# Side-chain requirements at a nanobody interface with a Vibrio solute-binding protein

An acidic, exposed surface poses a chemical problem for any binder: its carboxylates and amides are already well served by water, and covering them carries a cost that new interactions must repay. The site examined here, on a Vibrio protein containing a solute-binding protein family 3/N-terminal domain, presented such groups across helices, strands and loops, among a few nonpolar side chains.

Target sequence: MLLIAVSFGSKGHVINIYTEHFPPYNYLENGEMAGVSVQIITEVMDTTGFEYQIQFNPWVRTIAEARRDPNGLIISIARRPAREKLFQWVAKLVPATQSIFALKQREDIVLNTISDVAKYKVTTEIGDSRELMLKEQGINIDTFIRLSGPDARFKQYELLKKGRADLWPMPDAVAFYIEQQLKESPSRIVKKLELDGDGDYYLAASLDFPSDKLEVIRTVLLEFKQSPQYRELLTQWGLNDNN

Starting nanobody (VHH) sequence: QVQLVESGGGLVQAGGSLRLSCAASGRIFSRLSFGWYRQAPGKQRELVAAITPSGRADYGDFVKGRFTISRGNAKNTVYLQMNSLSVEDTAVYYCAAYHGFYPGLLLSNPGTYRYWGQGTQVTVSS

Modelled complex:
């Protein structure tokens, strides 16, 4: 029996996974890829057997490149109305629980509702999602201590420690990562109010991404999210496994 | 997927040396962190050494400079050079790996490791 080998196998279109430097979700440390989202997506993609690579760029470029690439995925993206039609939304990747933090010794600070934030000095990053959410709730953000730049979140923590700010809206994982990096032990902060809002960070794909491959990726991700290994990863990074 | 296969174990006299190898299958070797664990009968599995994708290494306190972990990226292999062996080093040695790395903690919980080898026996005679 003669075997006929066809050399036209669909080879090697590498799937590009676009992201930014956003510790502790996805980042580079000394040239090494790290973060809970990196660990999740590499586990998923290695299980699929698809060839892929992860690319770190500034956020504006990351979104633009992911949108143009018919083999493009993007991770750690919040699903918002303005983005809904820009991507195929695959599944929630990680919890993005966020809170308003204060120093533990500030027992005088009590936040019963989001509007109570207006009573205090708040520090944020200019254009940050939590800053915009507070503005949408009617809080005057012009009174905030609004920082920018690559070290902005570390500087915000320092303002909190020095008493120049009272409140620090931040994703839970980012707040504790900053304390870990500064070797603050025991932790100096406490949640005063959990923020509703962004929910989770997603895996999403370009609009042209092949639906058959995307369904394989979705299935593997959803199965992994049901596993003990997923919960262990979340716990390792200080995340809640409620999803 | 990744399969890990250890080799290089065996019987050695106290004071002697062995080199363990851990061959990893698949294309993702360069993205993995590796650890060597050991388990003596009746004891819990304990971390011997760990190595990051960039080659940074750390060791359990009991190693005391006697062992060296390394990685040969061209051969998709992780090594454990064990010198000055004593009877207390008698155990099954396991290679383990996980994706990426967890900063600041090479003593990661064994539950963090996704892939495990079958183990290789090291026996040190007096």
């Amino acid at each position: 029996m003669l075997l006929i080998a066809v050399s036209f196998g669909s080879k090697g279109h590498v799937i590009n996974i676009y992201t930014e430097h956003f510790p502790p979700y996805n980042y580079l440390e000394n040239g090494e890829m790290a973060g809970v989202s990196v660990q999740i997506i590499t586990e998923v993609m290695d299980t699929t057997g698809f060839e892929y690579q992860i690319q770190f760029n500034p956020w504006v470029r990351t979104i633009a490149e992911a949108r143009r690439d018919p083999n493009g995925l993007i991770i750690s993206i919040a699903r918002r109305p303005a983005r809904e039609k820009l991507f195929q939304w695959v599944a929630k990747l990680v919890p993005a629980t966020q809170s308003i933090f204060a120093l533990k010794q500030r027992e005088d600070i009590v936040l019963n509702t989001i509007s109570d934030v207006a009573k205090y000095k708040v520090t944020t990053e200019i254009g940050d999602s939590r800053e915009l959410m507070l503005k949408e709730q009617g809080i005057n953000i012009d009174t905030f201590i609004r920082l920018s730049g690559p070290d902005a979140r570390f500087k915000q923590y320092e303002l909190l420690k020095k008493g120049r700010a009272d409140l620090w809206p931040m994703p839970d994982a980012v707040a504790f990562y900053i304390e870990q990096q500064l070797k603050e032990s025991p932790s100096r902060i406490v949640k005063k109010l959990e923020l509703d809002g962004d929910g989770d960070y997603y895996l999403a794909a370009s609009l042209d991404f092949p639906s058959d491959k995307l369904e394989v990726i979705r299935t593997v991700l959803l199965e992994f999210k049901q596993s003990p290994q997923y919960r262990e990863l979340l716990t390792q990074w200080g995340l809640n496994d409620n999803n | 997927q990744v399969q890990l296969v250890e080799s290089g174990g065996g019987l050695v006299q106290a004071g002697g040396s062995l080199r363990l190898s851990c061959a990893a299958s698949g294309r993702i070797f360069s993205r993995l962190s590796f650890g060597w664990y050991r388990q003596a009968p009746g004891k819990q599995r304990e971390l011997v050494a760990a190595i990051t994708p960039s080659g940074r290494a750390d060791y359990g306190d009991f190693v005391k400079g006697r062992f060296t972990i390394s990685r040969g990226n061209a051969k998709n292999t992780v090594y454990l050079q064990m010198n000055s062996l004593s009877v207390e080093d008698t155990a099954v040695y396991y290679c383990a790996a996980y994706h990426g790395f967890y900063p600041g903690l090479l003593l990661s919980n064994p539950g963090t490791y996704r892939y495990w080898g079958q183990g290789t026996q090291v026996t040190v005679s007096s």

All structures and effects on binding were predicted computationally, and none was measured. Residues were numbered sequentially along each chain, without an antibody numbering scheme. Each design was built from and compared with the reference, the best design up to that point.

## Contacts across the binding loops

The first design carried T52L+Y102N. In CDR2, T52 had hydrogen-bonded to target E32, while Y102 in CDR3 had bonded to the backbone of target Q236 and rested against Q236 and W237. The variant was predicted to engage the target less tightly than the reference. It had no reliable bound structure, and the loss could not be assigned to either substitution.

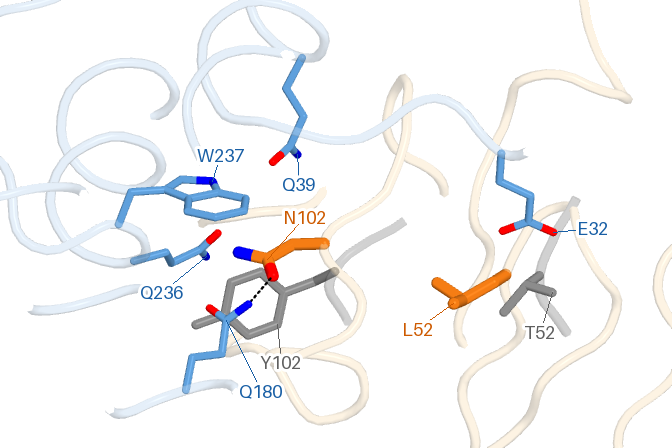
Binder T52L+Y102N is shown with old side chains in gray, new ones in orange, and target E32, Q236 and W237 in blue. In every panel, a dashed line is a polar contact in that particular model; the text counts only contacts that most of the models share.

T52R+Y102L replaced the same partners of target E32, Q236 and W237. With this pair, predicted affinity slipped. Arginine could in principle pair with the glutamate, but no dependable pose emerged to show whether it did.

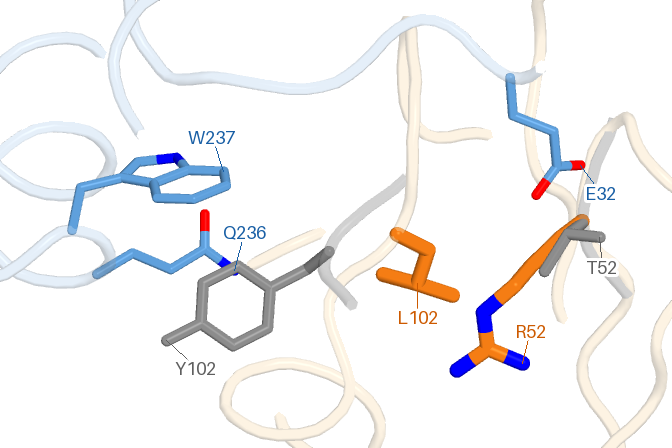
Binder T52R+Y102L is overlaid on the reference pose beside target E32, Q236 and W237.

R31I altered a CDR1 arginine that had formed a salt bridge with target D46 and had both hydrogen-bonded to and lain against target Y52. In the model, this variant looked like a far worse binder than the reference. Its placement was uncertain, but isoleucine offers neither charge nor a side-chain donor, which probably explained the loss.

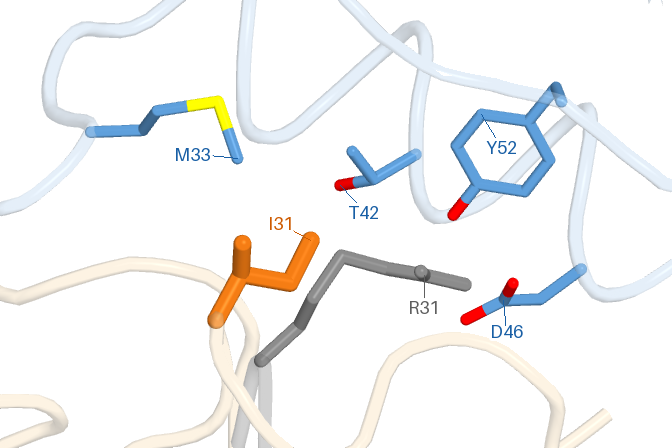
Binder R31I is shown with target M33, T42, D46 and Y52.

Y102E+T112K changed the tyrosine lying against target Q236 and W237, along with a threonine that had touched and hydrogen-bonded to Q236. Adding the pair was expected to weaken binding. No reliable geometry resulted, although either new charge might have been costly beside these neutral residues.

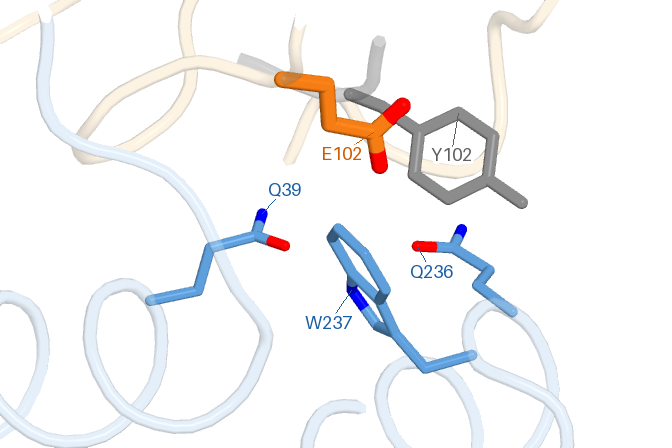
Binder Y102E is shown with target Q39, Q236 and W237.

H99N replaced a CDR3 histidine that had lain along target helix residues T42, E43 and D46, with a hydrogen bond to D46 and a backbone-mediated one to Q39. The calculation placed it below the reference. Its contacts remained unresolved, but the smaller amide plausibly covered less of the helix.

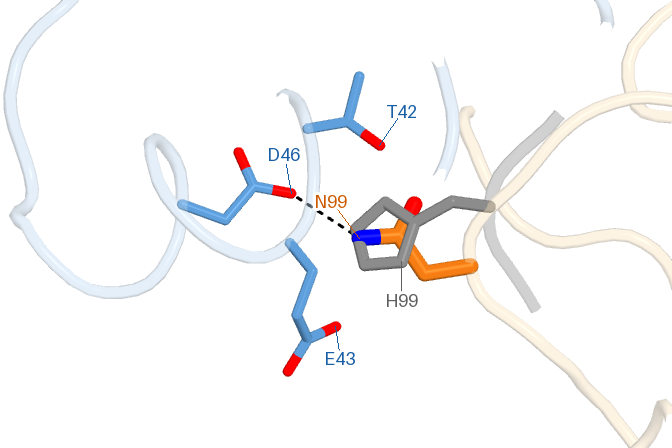
Binder H99N is shown with target T42, E43 and D46.

T52K+Y102L again removed the hydroxyl bonded to target E32 and the ring against target Q236 and W237. This binder was predicted to hold the target far less tightly than the reference, and it lacked a credible pose. Neither basic residue at binder position 52 had therefore succeeded alongside L102.

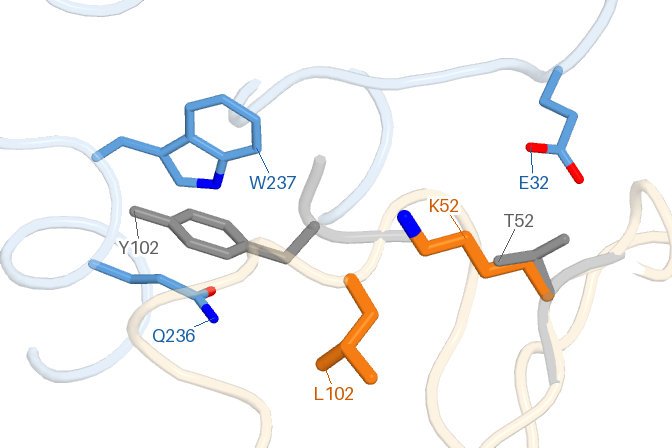
Binder T52K+Y102L is overlaid on the reference pose near target E32, Q236 and W237.

## The target strand around E32

S54N+F101Y changed a serine hydrogen-bonded to target E32 and a phenylalanine resting on target E32 and A34. Predicted affinity climbed, and the design became the reference. N54 kept the bonds to E32 and added one to the backbone of target G31, while Y101 preserved the ring contacts. Elsewhere, binder N109 gained a backbone hydrogen bond with target Q236. The longer reach of asparagine offered one explanation, though this comparison did not separate the substitutions.

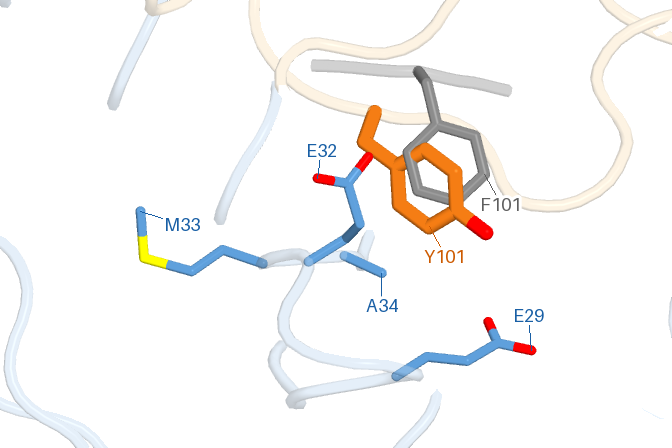
Binder F101Y is shown with target E29, E32, M33 and A34.

N54S removed the amide that had bridged target G31 and E32, leaving Y101 in place. The modelled variant looked like a worse binder than the reference. Serine still bonded to E32 but missed G31. Binder N109 lost its bond to target Q236 and binder T112 its contact with target E232, while binder R27 settled against target G49. The reversal suggested that asparagine contributed in its own right, perhaps through the extra bond.

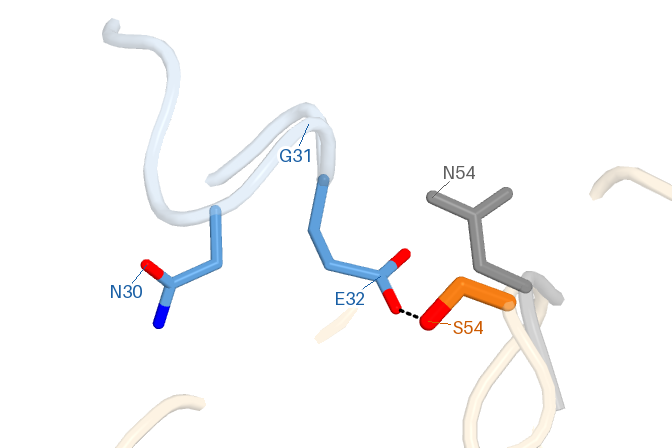
Binder N54S is shown with target N30, G31 and E32.

P53Y replaced a proline that had only grazed target E32. The substitution was expected to make binding much weaker, and no trustworthy complex was obtained. So slight a contact did not explain the loss; proline may have shaped CDR2, or tyrosine may have been too bulky.

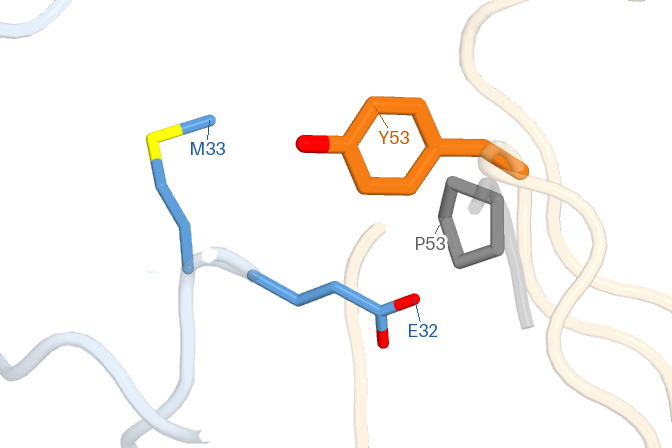
Binder P53Y is shown with target E32 and M33.

## CDR3 and the target helix around Q236

S108V altered a serine in marginal contact with target Q236. The prediction placed it far above the reference, and it was carried forward with N54 and Y101. Valine itself scarcely met the target. However, binder L107 gained a backbone hydrogen bond with target Q236 and binder R114 reached target Q229, while binder T112 lost its packing against target E232 and Q236. The β-branched side chain may thus have acted indirectly, favoring a better-fitting loop conformation.

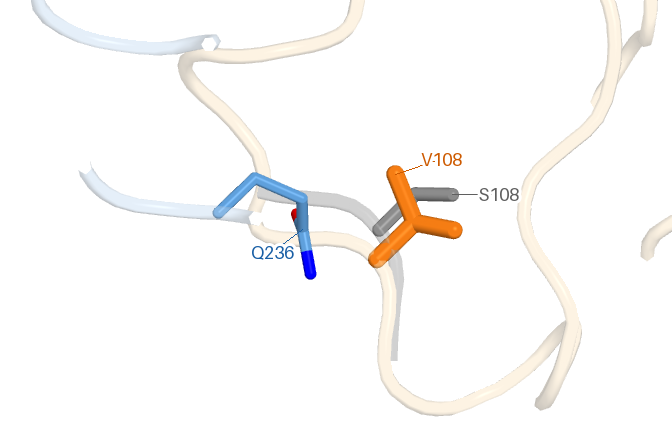
Binder S108V is shown with target Q236.

Y102T shortened the residue that had bonded to the target Q236 backbone and leaned on Q236 and W237. The resulting binder was predicted to engage far less tightly than the new reference. Threonine still touched both residues and bonded to target Q39, but the bond to Q236 was gone. Binder Y101 gained contact with target E29, and binder R114 left target Q229. A hydroxyl apparently needed the reach and surface of the tyrosine ring.

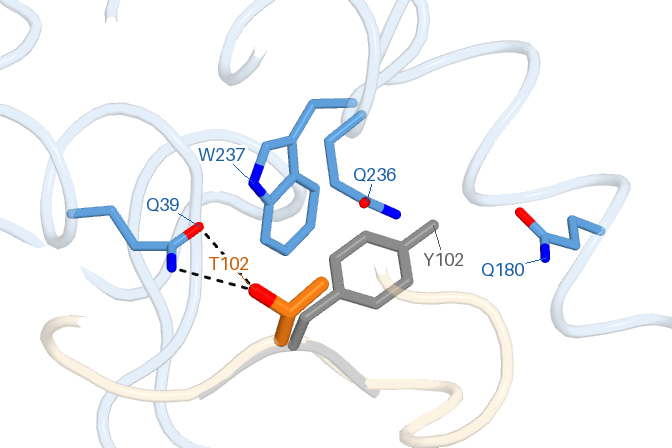
Binder Y102T is shown with target Q39, Q180, Q236 and W237.

Y102W+T112N exchanged two residues that had each hydrogen-bonded to target Q236. Computed affinity fell sharply. N112 bonded to target Q236 and the backbones of E232 and L233. W102 lay against target Q236 and W237 without the tyrosine's hydrogen bond, and binder P103 lost contact with W237. The larger ring may have disturbed this packing, although the pair alone could not establish that.

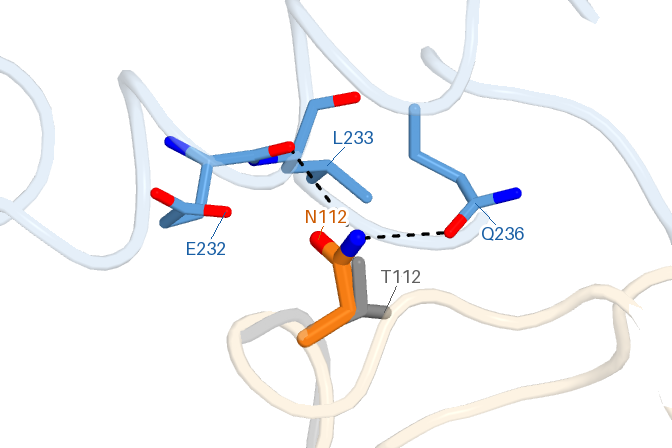
Binder T112N is shown with target E232, L233 and Q236.

## The wider CDR3 footprint and the CDR1 edge

In R27K+Y101N, the original arginine had formed a salt bridge with target E51 and a bond to the backbone of target G49, and the tyrosine had covered target E32 and A34. The variant appeared a poorer binder than the reference in the prediction. K27 made no persistent contact, and N101 traded ring packing for a bond to the target M33 backbone. Binder N54 lost its backbone-mediated bonds to target G31 and E32, although binder T52 now rested against E32. Either substitution could have been responsible.

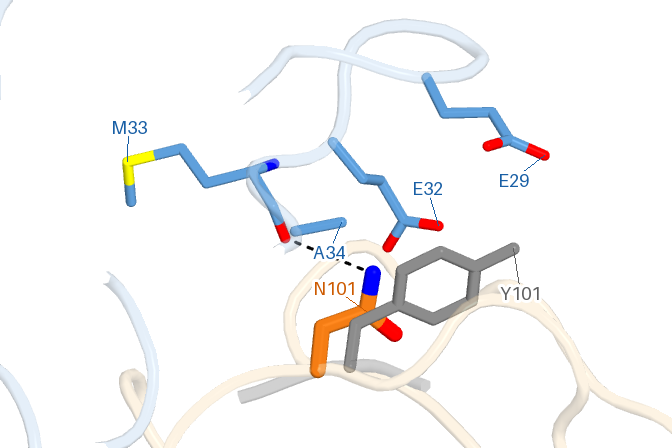
Binder Y101N is shown with target E29, E32, M33 and A34.

Y101P+T112G removed the ring over target E32 and A34 and the hydroxyl bonded to target Q236. Together they were expected to weaken binding greatly. No pose could be assigned with confidence; because proline restricts a backbone and glycine loosens it, either might have distorted CDR3.

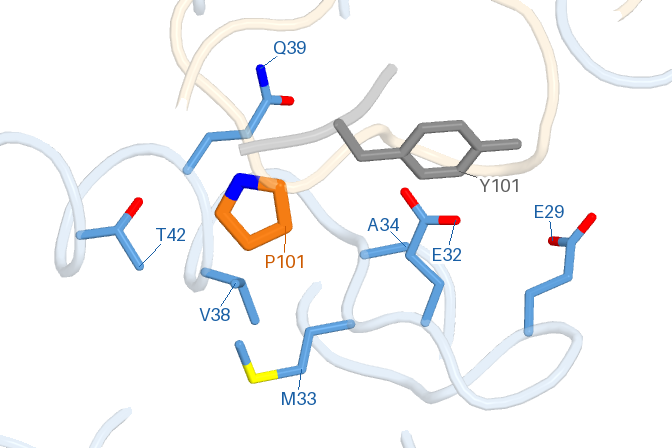
Binder Y101P is shown with target E32, A34, Q39 and neighboring residues.

H99N+T112Y replaced the histidine bonded to target Q39, E43 and D46 and the threonine bonded to target Q236. Modelling ranked the pair below the reference. N99 kept only the bond to D46, whereas Y112 lay against target L233 and Q236 and bonded to W237. Binder Y101 gained a backbone bond with target Q39. Reduced coverage of the acidic helix fitted the earlier H99N result, though the tyrosine's effect remained unknown.

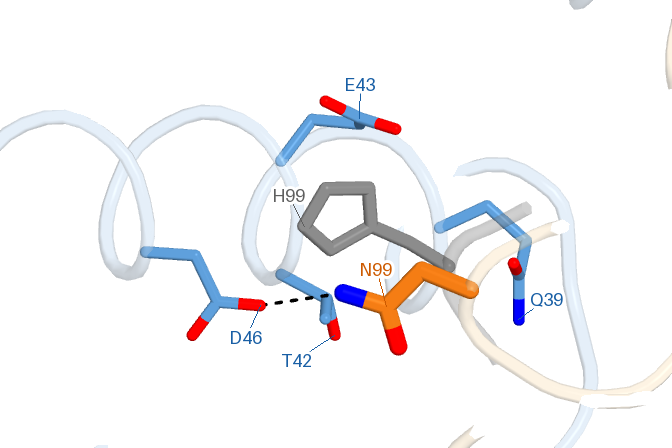
Binder H99N is shown with target Q39, T42, E43 and D46.

T112N alone changed the threonine bonded to target Q236. This binder was predicted to engage about as tightly as the reference, which was retained. Asparagine kept a bond to Q236, added one to the target L233 backbone and packed against target E232 and Q236, perhaps only repaying the cost of displacing water. Its neutrality implicated tryptophan in the loss seen with Y102W+T112N.

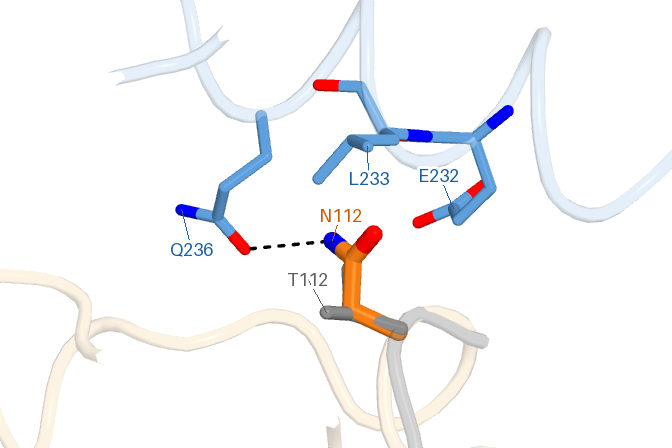
Binder T112N is shown beside target E232, L233 and Q236.

P103F+G111E replaced a proline nestled against target E29 and W237 and a glycine that had brushed target E232. Predicted affinity dropped steeply, and the bound arrangement was uncertain. Crowding by phenylalanine, repulsion between glutamates and an altered loop shape were all possible causes.

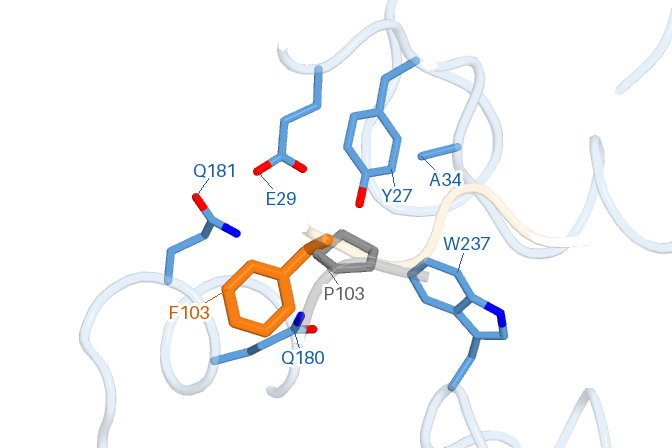
Binder P103F is overlaid on the reference pose near target Y27, E29 and W237.

## The interface as a whole

The best design carried S54N+F101Y+S108V. It was predicted to bind far better than the starting nanobody, with moderate confidence in the modelled interface.

Final sequence: QVQLVESGGGLVQAGGSLRLSCAASGRIFSRLSFGWYRQAPGKQRELVAAITPNGRADYGDFVKGRFTISRGNAKNTVYLQMNSLSVEDTAVYYCAAYHGYYPGLLLVNPGTYRYWGQGTQVTVSS

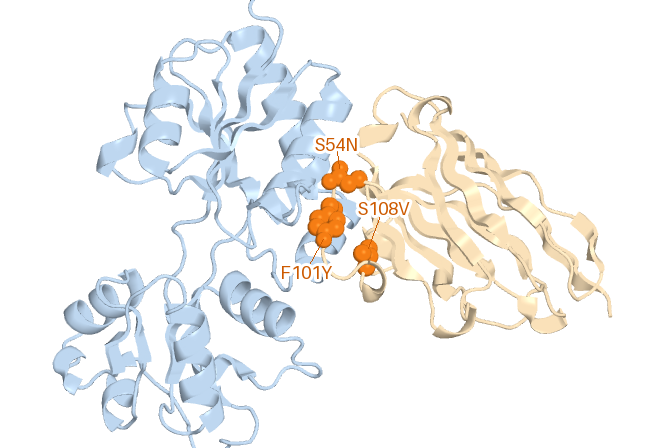
The final complex is shown with the target in pale blue, the binder in pale orange and side chains differing from the start as orange spheres.

Against the target's acidic helix, the predictions favored arginine at binder position 31 and histidine at 99, both engaging target D46. Beside target G31 and E32, they favored proline at binder position 53 and asparagine at 54, with less direct support for threonine at 52 and an aromatic ring at 101. At target Q236 and W237, they favored tyrosine at binder position 102, which combined packing with a bond to the backbone, and valine at 108, probably for loop shape. Binder position 112 accepted threonine or asparagine.

The predictions disfavored exchanging binder R31 for a nonpolar residue, shortening H99 or N54, and replacing Y102, even with tryptophan. Designs that removed or introduced loop prolines also fared poorly, and additional contacts alone did not ensure tighter predicted binding.